# Side-chain variants of an antibody Fv against Prosthecochloris acylphosphatase

The starting design is an antibody Fv that rests its heavy-chain loops against a helix and a neighbouring strand of acylphosphatase from Prosthecochloris. All structures here are modelled, so every effect on binding is a prediction rather than a measurement.

Target: MEKRVRAEVSGRVQGVGFRMFIFQKAIRLGLVGQVGNLDNGNVAIDVQGSEELVTKLLEAAHSGPPAATVSDITVQPLPLDMAVRDFIITA

Starting design: VH: QVQLVQSGAEVKKPGASVKVSCKASGYDFIFYYIHWVRQAPGQGLEWMGYIAPHSGNPKYNEKFKGKATMTSDTSASTAYMELSSLRSDDTAVYYCARMDPETFALDYWGQGTTVTVSS VL: DIVMTQSPSTLSASVGDRVTITCKASQSVSNNLAWYQQKPGKAPKLLISDASSLQSGVPSRFSGSGSGTEFTLTISSLQPDDFATYFCQQNKDYPYTFGQGTKLEIK

Structure prediction before any mutation:
């Protein structure tokens, strides 16, 4: 079953390799969407794929890379966008 | 050690095509976009676009849509840029460069490929 | 397109001088600004990313500052190896754009 979510990750998550960690994980899992920094210091993930693989990505996001400290992740469902065919990293 | 090695200089007539290669080594090719930058003689740098190796998707500066075609071969760790319908004002040095996904800066550059278009 | 304007276009200086190059963006690019050094016949070399982060292997006499629309590259004590052309580049929005370059010449 296809699922799309927006996750907002808070903690010490900018400037610590977090976006790169998510980007590499999403590519390995074959997911589509994007990851980027927010002005409030958080990281936003918009990810789409099978429910199983989206769940795996969100589980990895809770751990993050070694330099990150994740304090919270909030998740919102999004409407599917079948035109998205890539996973990108944004500013 | 990260390295980008480009194909050699080309001399072409107007109307011809040229395909420049950019072979990457020393890192995992699929995780880094390869950008293309041109520099006309005596001029500054101009961003042309990129190829994303993991998806095969390019993005073009609108100025070069229809002129440039950017591709990659992940099994060869090589990016390509083809320039079509060459004109004399396409004479330039063409660089490939790797983008750091954390900063979006171009952290490693190929040596450049000179393309000369003369009538 | 975001226009990047460097000043000065040419700068003459002596070894040991402190030099400053300015880059202005036509709209905010946050901290998404890089500086490159290019010597004649060579590819550009990344010096600074994220406006102020020094690339590994770049001497500490180079520094960058600024955010939004105005950025500076500073060389605290000019060395013979530093005579080159310098470019800023915004990487906030596509198309990515470079400044026109600043040629740093020996006085």
């Amino acid at each position: 079953m296809e699922k799309r979510v927006r996750a907002e990750v808070s903690g010490r998550v900018q400037g610590v390799g977090f976006r790169m960690f998510i980007f590499q994980k999403a590519i390995r899992l074959g997911l589509v969407g994007q990851v980027g920094n927010l002005d409030n210091g958080n990281v936003a993930i918009d990810v789409q794929g099978s429910e199983e693989l989206v769940t795996k990505l969100l589980e990895a996001a809770h751990s993050g890379p070694p330099a990150a400290t994740v304090s919270d992740i909030t998740v919102q469902p999004l409407p599917l966008d079948m035109a998205v065919r890539d996973f990108i990293i944004t500013a | 050690q990260v390295q980008l090695v480009q194909s050699g200089a080309e001399v072409k007539k107007p109307g011809a095509s040229v395909k420049v290669s950019c072979k990457a080594s020393g890192y995992d090719f699929i995780f880094y976009y390869i950008h293309w930058v041109r520099q006309a003689p005596g001029q500054g740098l101009e961003w042309m676009g990129y190829i994303a190796p993991h998806s095969g998707n390019p993005k073009y500066n609108e100025k070069f849509k229809g002129k440039a075609t950017m591709t990659s071969d992940t099994s060869a760790s090589t990016a390509y840029m083809e320039l079509s319908s060459l004109r004399s004002d396409d004479t330039a040095v063409y660089y490939c460069a790797r983008m750091d996904p954390e900063t979006f800066a171009l952290d490693y550059w190929g040596q450049g490929t000179t393309v000369t278009v003369s009538s | 397109d975001i226009v990047m304007t460097q000043s000065p276009s040419t700068l003459s200086a002596s070894v040991g001088d402190r030099v400053t190059i300015t880059c202005k963006a036509s709209q905010s690019v946050s901290n998404n600004l890089a500086w490159y050094q290019q010597k004649p016949g060579k590819a550009p070399k990344l010096l600074i990313s994220d406006a102020s982060s020094l690339q590994s292997g770049v001497p500490s006499r180079f520094s960058g500052s600024g955010s939004g629309t105005e950025f500076t590259l500073t060389i605290s004590s000019l060395q013979p190896d530093d005579f080159a052309t310098y470019f800023c580049q915004q990487n906030k929005d596509y198309p990515y754009t470079f400044g026109q370059g600043t040629k740093l010449e020996i006085k």

Binder residues carry HC (heavy chain) or LC (light chain), numbered sequentially along each chain; residues without a prefix belong to the target. On the helix, HC F31 lies against Q24, I27 and R28, and HC Y32 meets M20. HC H54, HC S55 and HC N57 all hydrogen-bond to D86. CDR-H3 reaches from R19 and M20 across to I89, T90 and A91.

## Trial 1: E to D at HC position 102

HC E102, which hydrogen-bonds to R19 through its backbone, becomes aspartate. The variant ranks higher and becomes the working design. HC D102 keeps that bond and settles against G17, suggesting that a shorter acid fits the start of the helix better. Elsewhere, HC Y33 gains contact with F23 and HC P101 loses I89.

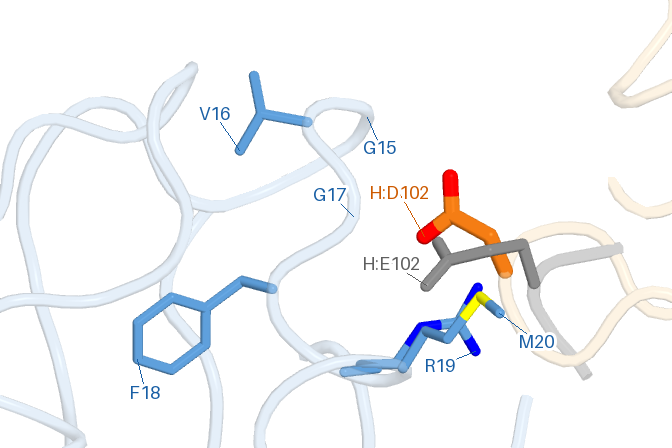
E to D at HC position 102, with the old side chain gray, the new one orange and target residues G15 to M20 blue. Here and below, any dashes link polar atoms that lie close in one sampled model; the discussion ignores those that don't recur across predictions.

## Trial 2: F to L at HC position 104

Leucine replaces HC F104, whose ring lies on I89, T90 and A91. The edit is predicted to strengthen binding and is carried forward. HC L104 retains I89 and A91, while HC P101 regains I89. A smaller hydrophobic group may let the loop sit more comfortably on the strand.

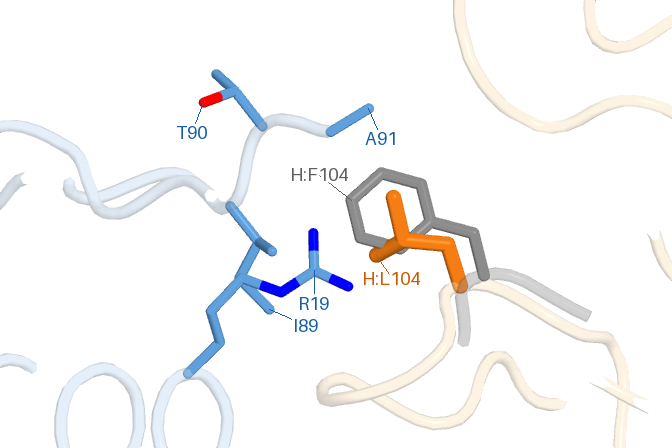
F to L at HC position 104, beside R19, I89, T90 and A91.

## Trial 3: H to F at HC position 54

HC H54 touches F23 and I27 and hydrogen-bonds to D86 and the F87 backbone. With phenylalanine here, the variant ranks far lower and is set aside. The new ring keeps both hydrophobic contacts but can form neither hydrogen bond, which probably accounts for the drop.

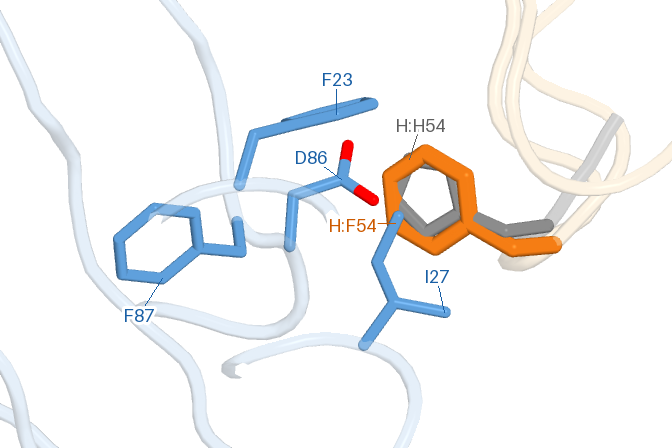
H to F at HC position 54, among F23, I27, D86 and F87.

## Trial 4: N to W at LC position 91

LC N91, in CDR-L3, only grazes the target's A91. Tryptophan in its place is expected to hurt and is not kept. The large ring adds no real contact, and HC P101 loses F23 and I89, so the cost may come from disturbing CDR-H3.

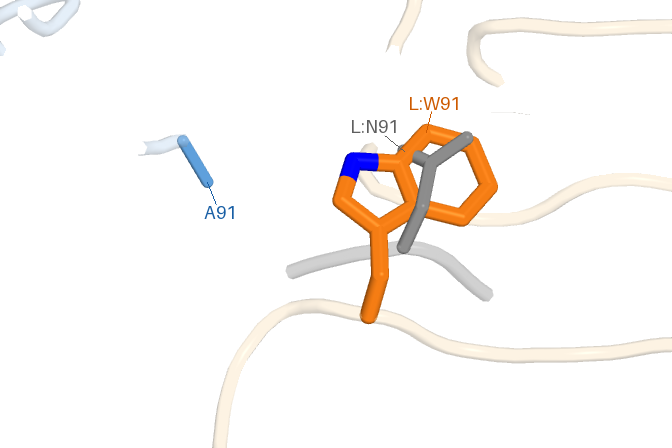
N to W at LC position 91, near the target's A91.

## Trial 5: D to E at HC position 100

HC D100, at the edge of M20, is lengthened to glutamate. The ranking hardly moves, and the working design stands. Contact with M20 remains marginal, which may explain the tolerance, although HC P101 loses F23.

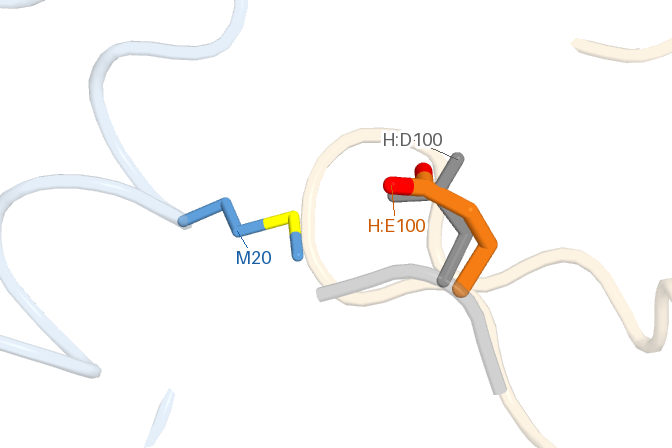
D to E at HC position 100, near M20.

## Trial 6: D to E at HC position 102

In the working design's model, HC D102 hydrogen-bonds to the backbone of G17, F18 and R19. Returning to glutamate comes out behind in the prediction, so aspartate stays. The longer side chain bonds instead to the backbone of G15, V16 and G17, and HC P101 loses F23. Exposed amides at the start of a helix suit a carboxylate, and aspartate seems to place it better.

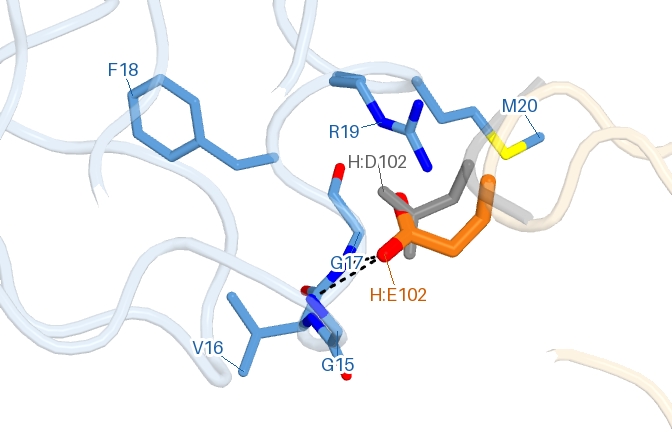
D to E at HC position 102, alongside G15 to M20.

## Trial 7: H to Y at HC position 54

Tyrosine replaces HC H54, the link from F23 and I27 to D86 and F87. This ranks far worse, and histidine remains. HC Y54 touches I27 and finds a hydrogen bond to the L31 backbone, apparently a poor exchange for the F23 contact and both original bonds.

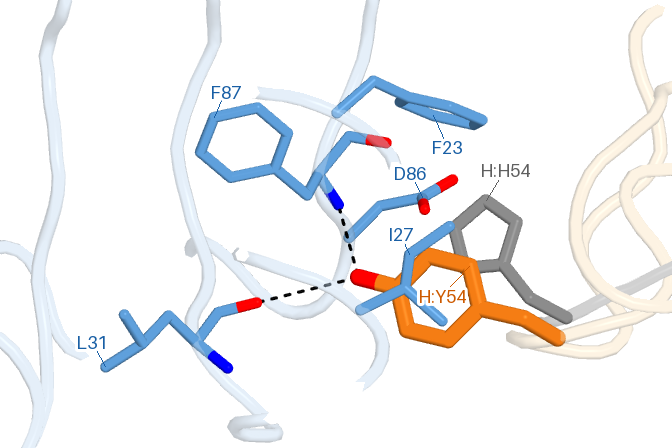
H to Y at HC position 54, with F23, I27, L31, D86 and F87.

## Trial 8: S to T at HC position 55

HC S55, a hydrogen-bond partner of D86, becomes threonine. The edit is predicted to weaken binding greatly and is dropped. HC T55 presses against D86 without bonding to it, perhaps because the added methyl turns the hydroxyl away.

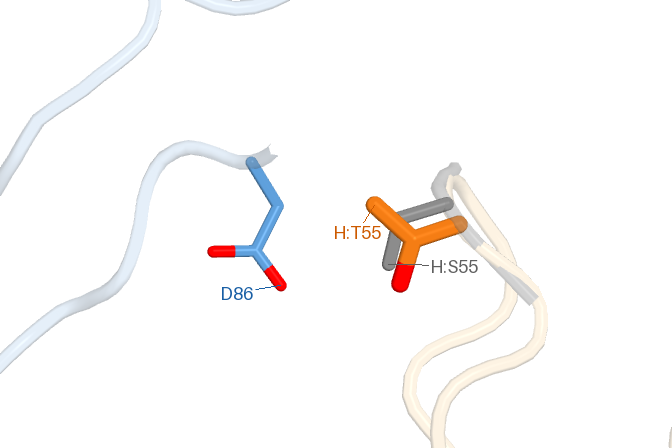
S to T at HC position 55, beside D86.

## Trial 9: Y to W at HC position 33

HC Y33, which rests on F23 from CDR-H1, is enlarged to tryptophan. The variant ranks lower, leaving tyrosine in place. The indole reaches I88 as well as F23, but HC H54 loses its bond to the F87 backbone. The extra bulk may unsettle that neighbour.

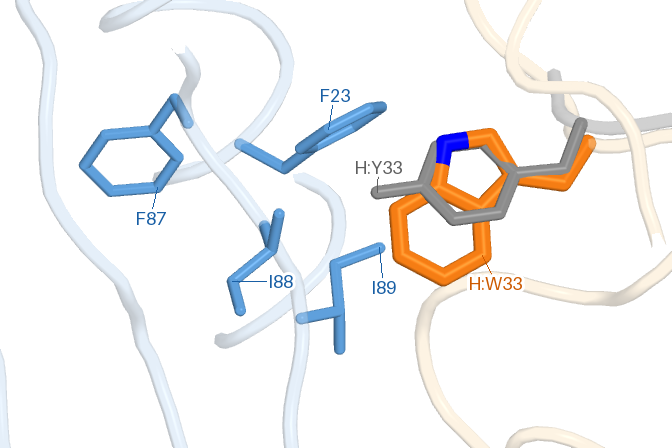
Y to W at HC position 33, with F23, F87, I88 and I89.

## Trial 10: Y to M at HC position 32

Methionine replaces HC Y32, which leans on M20. It comes out behind in the prediction and is discarded. HC M32 scarcely reaches M20, and HC P101 loses F23. A flexible chain probably supports this region less well than a ring.

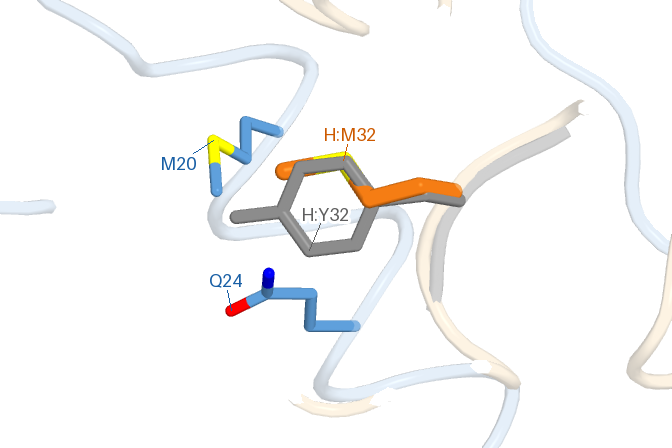
Y to M at HC position 32, near M20 and Q24.

## Trial 11: S to V at LC position 30

LC S30, a CDR-L1 residue just brushing D39, becomes valine. The two rank about level, and serine is retained. Valine likewise only skims D39, and HC P101 loses F23. The position appears peripheral in this design.

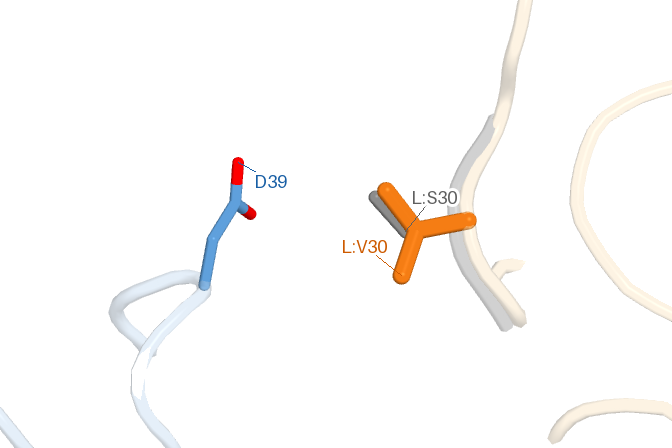
S to V at LC position 30, near D39.

## Trial 12: F to E at HC position 31

HC F31 covers Q24 and I27 in the working design. Changing it to glutamate ranks worse, so the ring stays. HC E31 forms a hydrogen bond with Q24 and a salt bridge with R28 but leaves I27. These polar contacts, which compete with water, may not repay the lost hydrophobic cover.

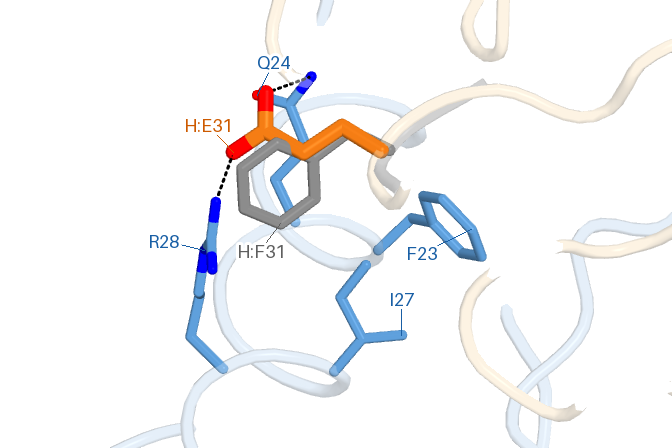
F to E at HC position 31, with F23, Q24, I27 and R28.

## Trial 13: P to L at HC position 101

HC P101, seated against M20, F23 and I89, becomes leucine. The edit is expected to help and enters the working design. HC L101 holds all three contacts and adds Q24, suggesting that it fills the space between helix and strand more fully. HC L104 also gains T90, while HC Y32 loses M20.

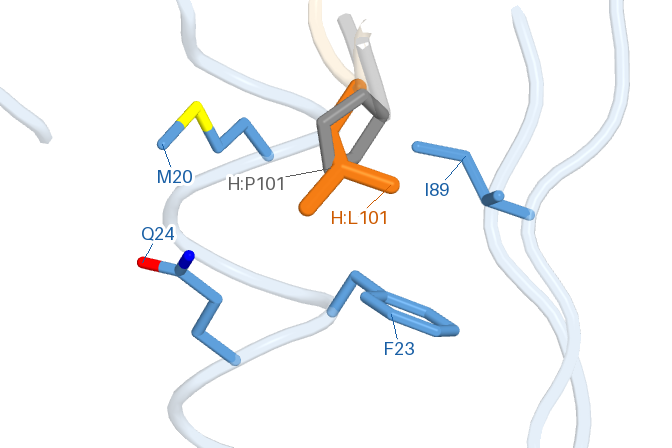
P to L at HC position 101, among M20, F23, Q24 and I89.

## Trial 14: L to W at HC position 101

Tryptophan takes the place of HC L101 amid M20, F23, Q24 and I89. The variant ranks far lower, and leucine is kept. The complex cannot be modelled reliably, so there are no contacts to explain the result; the indole may simply be too large.

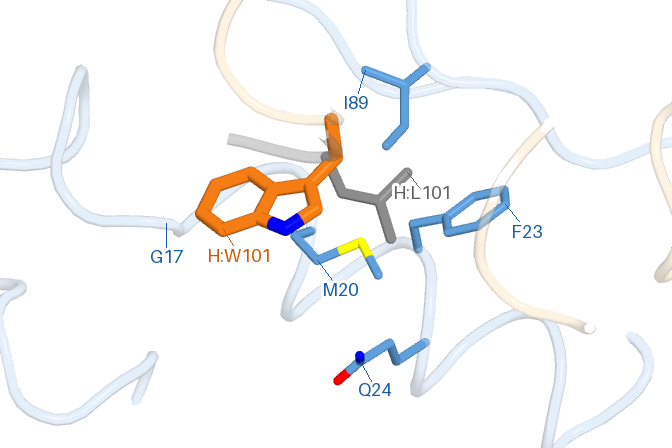
L to W at HC position 101, with G17, M20, F23, Q24 and I89.

## Trial 15: H to V at HC position 54

HC H54, still bonded to D86 and F87 and touching F23 and I27, is shortened to valine. Binding is predicted to weaken sharply, and the edit is rejected. Of these partners only I27 remains; HC L101 also loses I89, and LC S30 loses a hydrogen bond to D39. Like the two aromatic replacements, valine probably suffers from missing histidine's paired bonds.

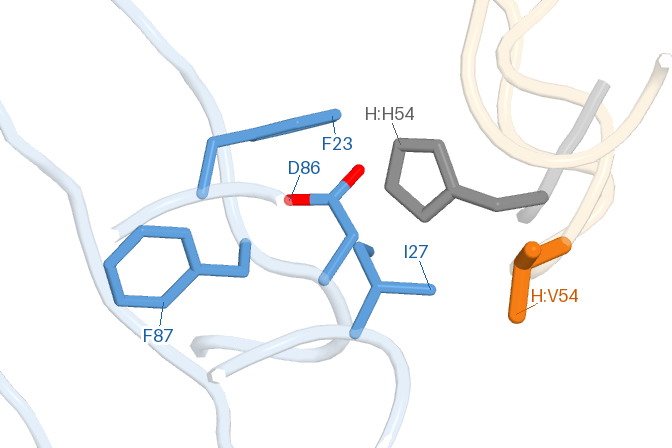
H to V at HC position 54, among F23, I27, D86 and F87.

## Trial 16: Y to F at HC position 33

HC Y33 now touches F23 and I89 and hydrogen-bonds to the I89 backbone. Phenylalanine, which lacks only the hydroxyl, ranks lower and is not adopted. It keeps F23 but loses both links to I89, pointing to the hydroxyl as a tether to the strand. The bond from LC S30 to D39 also disappears.

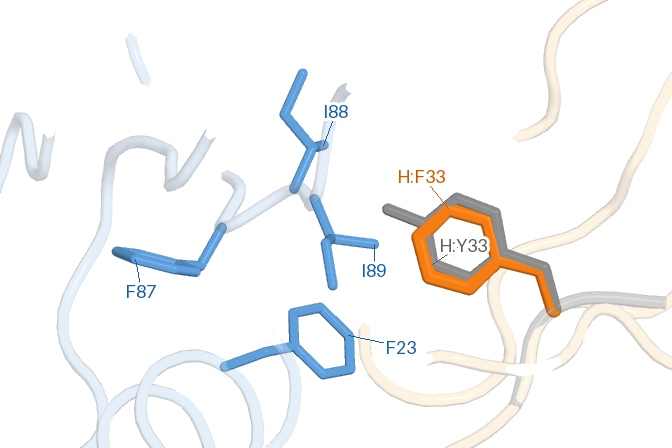
Y to F at HC position 33, with F23, F87, I88 and I89.

## Trial 17: F to Y at HC position 31

HC F31, lying across Q24, I27 and R28, becomes tyrosine. The prediction is essentially unchanged, and phenylalanine stays. HC Y31 preserves the packing and adds a hydrogen bond to R28, so the ring itself seems to be what counts.

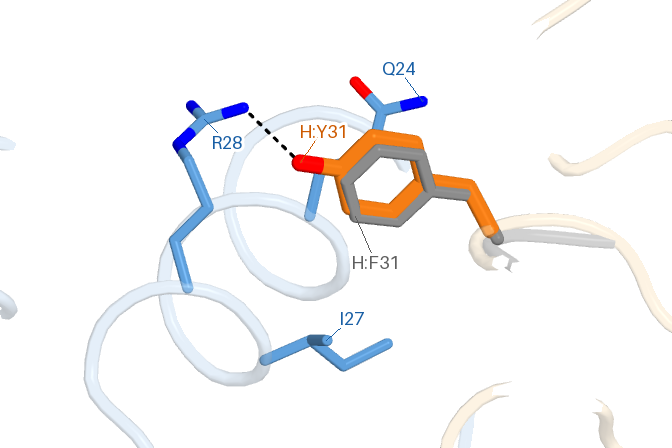
F to Y at HC position 31, against Q24, I27 and R28.

## The final design and what the predictions favor

The best design overall is that of trial 13, which ranks far higher than the start. It combines three HC edits: P to L at position 101, E to D at position 102 and F to L at position 104.

Final design: VH: QVQLVQSGAEVKKPGASVKVSCKASGYDFIFYYIHWVRQAPGQGLEWMGYIAPHSGNPKYNEKFKGKATMTSDTSASTAYMELSSLRSDDTAVYYCARMDLDTLALDYWGQGTTVTVSS VL: DIVMTQSPSTLSASVGDRVTITCKASQSVSNNLAWYQQKPGKAPKLLISDASSLQSGVPSRFSGSGSGTEFTLTISSLQPDDFATYFCQQNKDYPYTFGQGTKLEIK

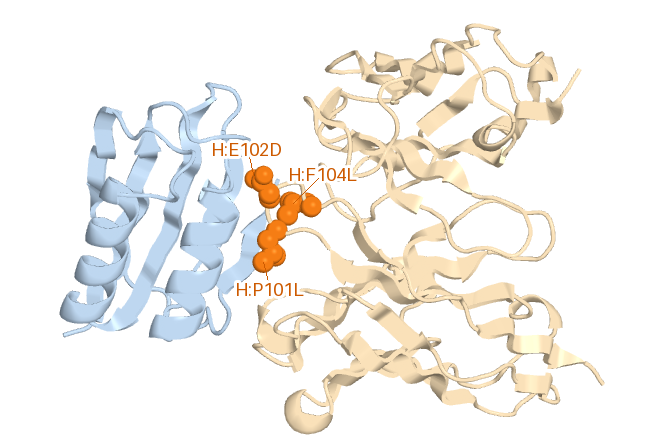
The final complex, with the target pale blue, the binder pale orange and side chains that differ from the start as orange spheres.

The heavy chain carries most of this confidently modelled interface, with LC S30 adding a hydrogen bond and LC K92 a salt bridge to D39. For the target's hydrophobic surface, the predictions favor leucine at HC 101 between M20, F23 and I89, and leucine at HC 104 along the strand. They also favor an aromatic ring at HC 31 over I27, and tyrosine over methionine at HC 32.

The polar positions appear to need precise geometry: aspartate at HC 102 for the start of the helix, tyrosine at HC 33 for the I89 backbone and, above all, histidine at HC 54 and serine at HC 55, which join the untested HC N57 around D86. The predictions argue against disturbing those bonds, trading the ring at HC 31 for an acid, or placing tryptophan at HC 33, HC 101 or LC 91.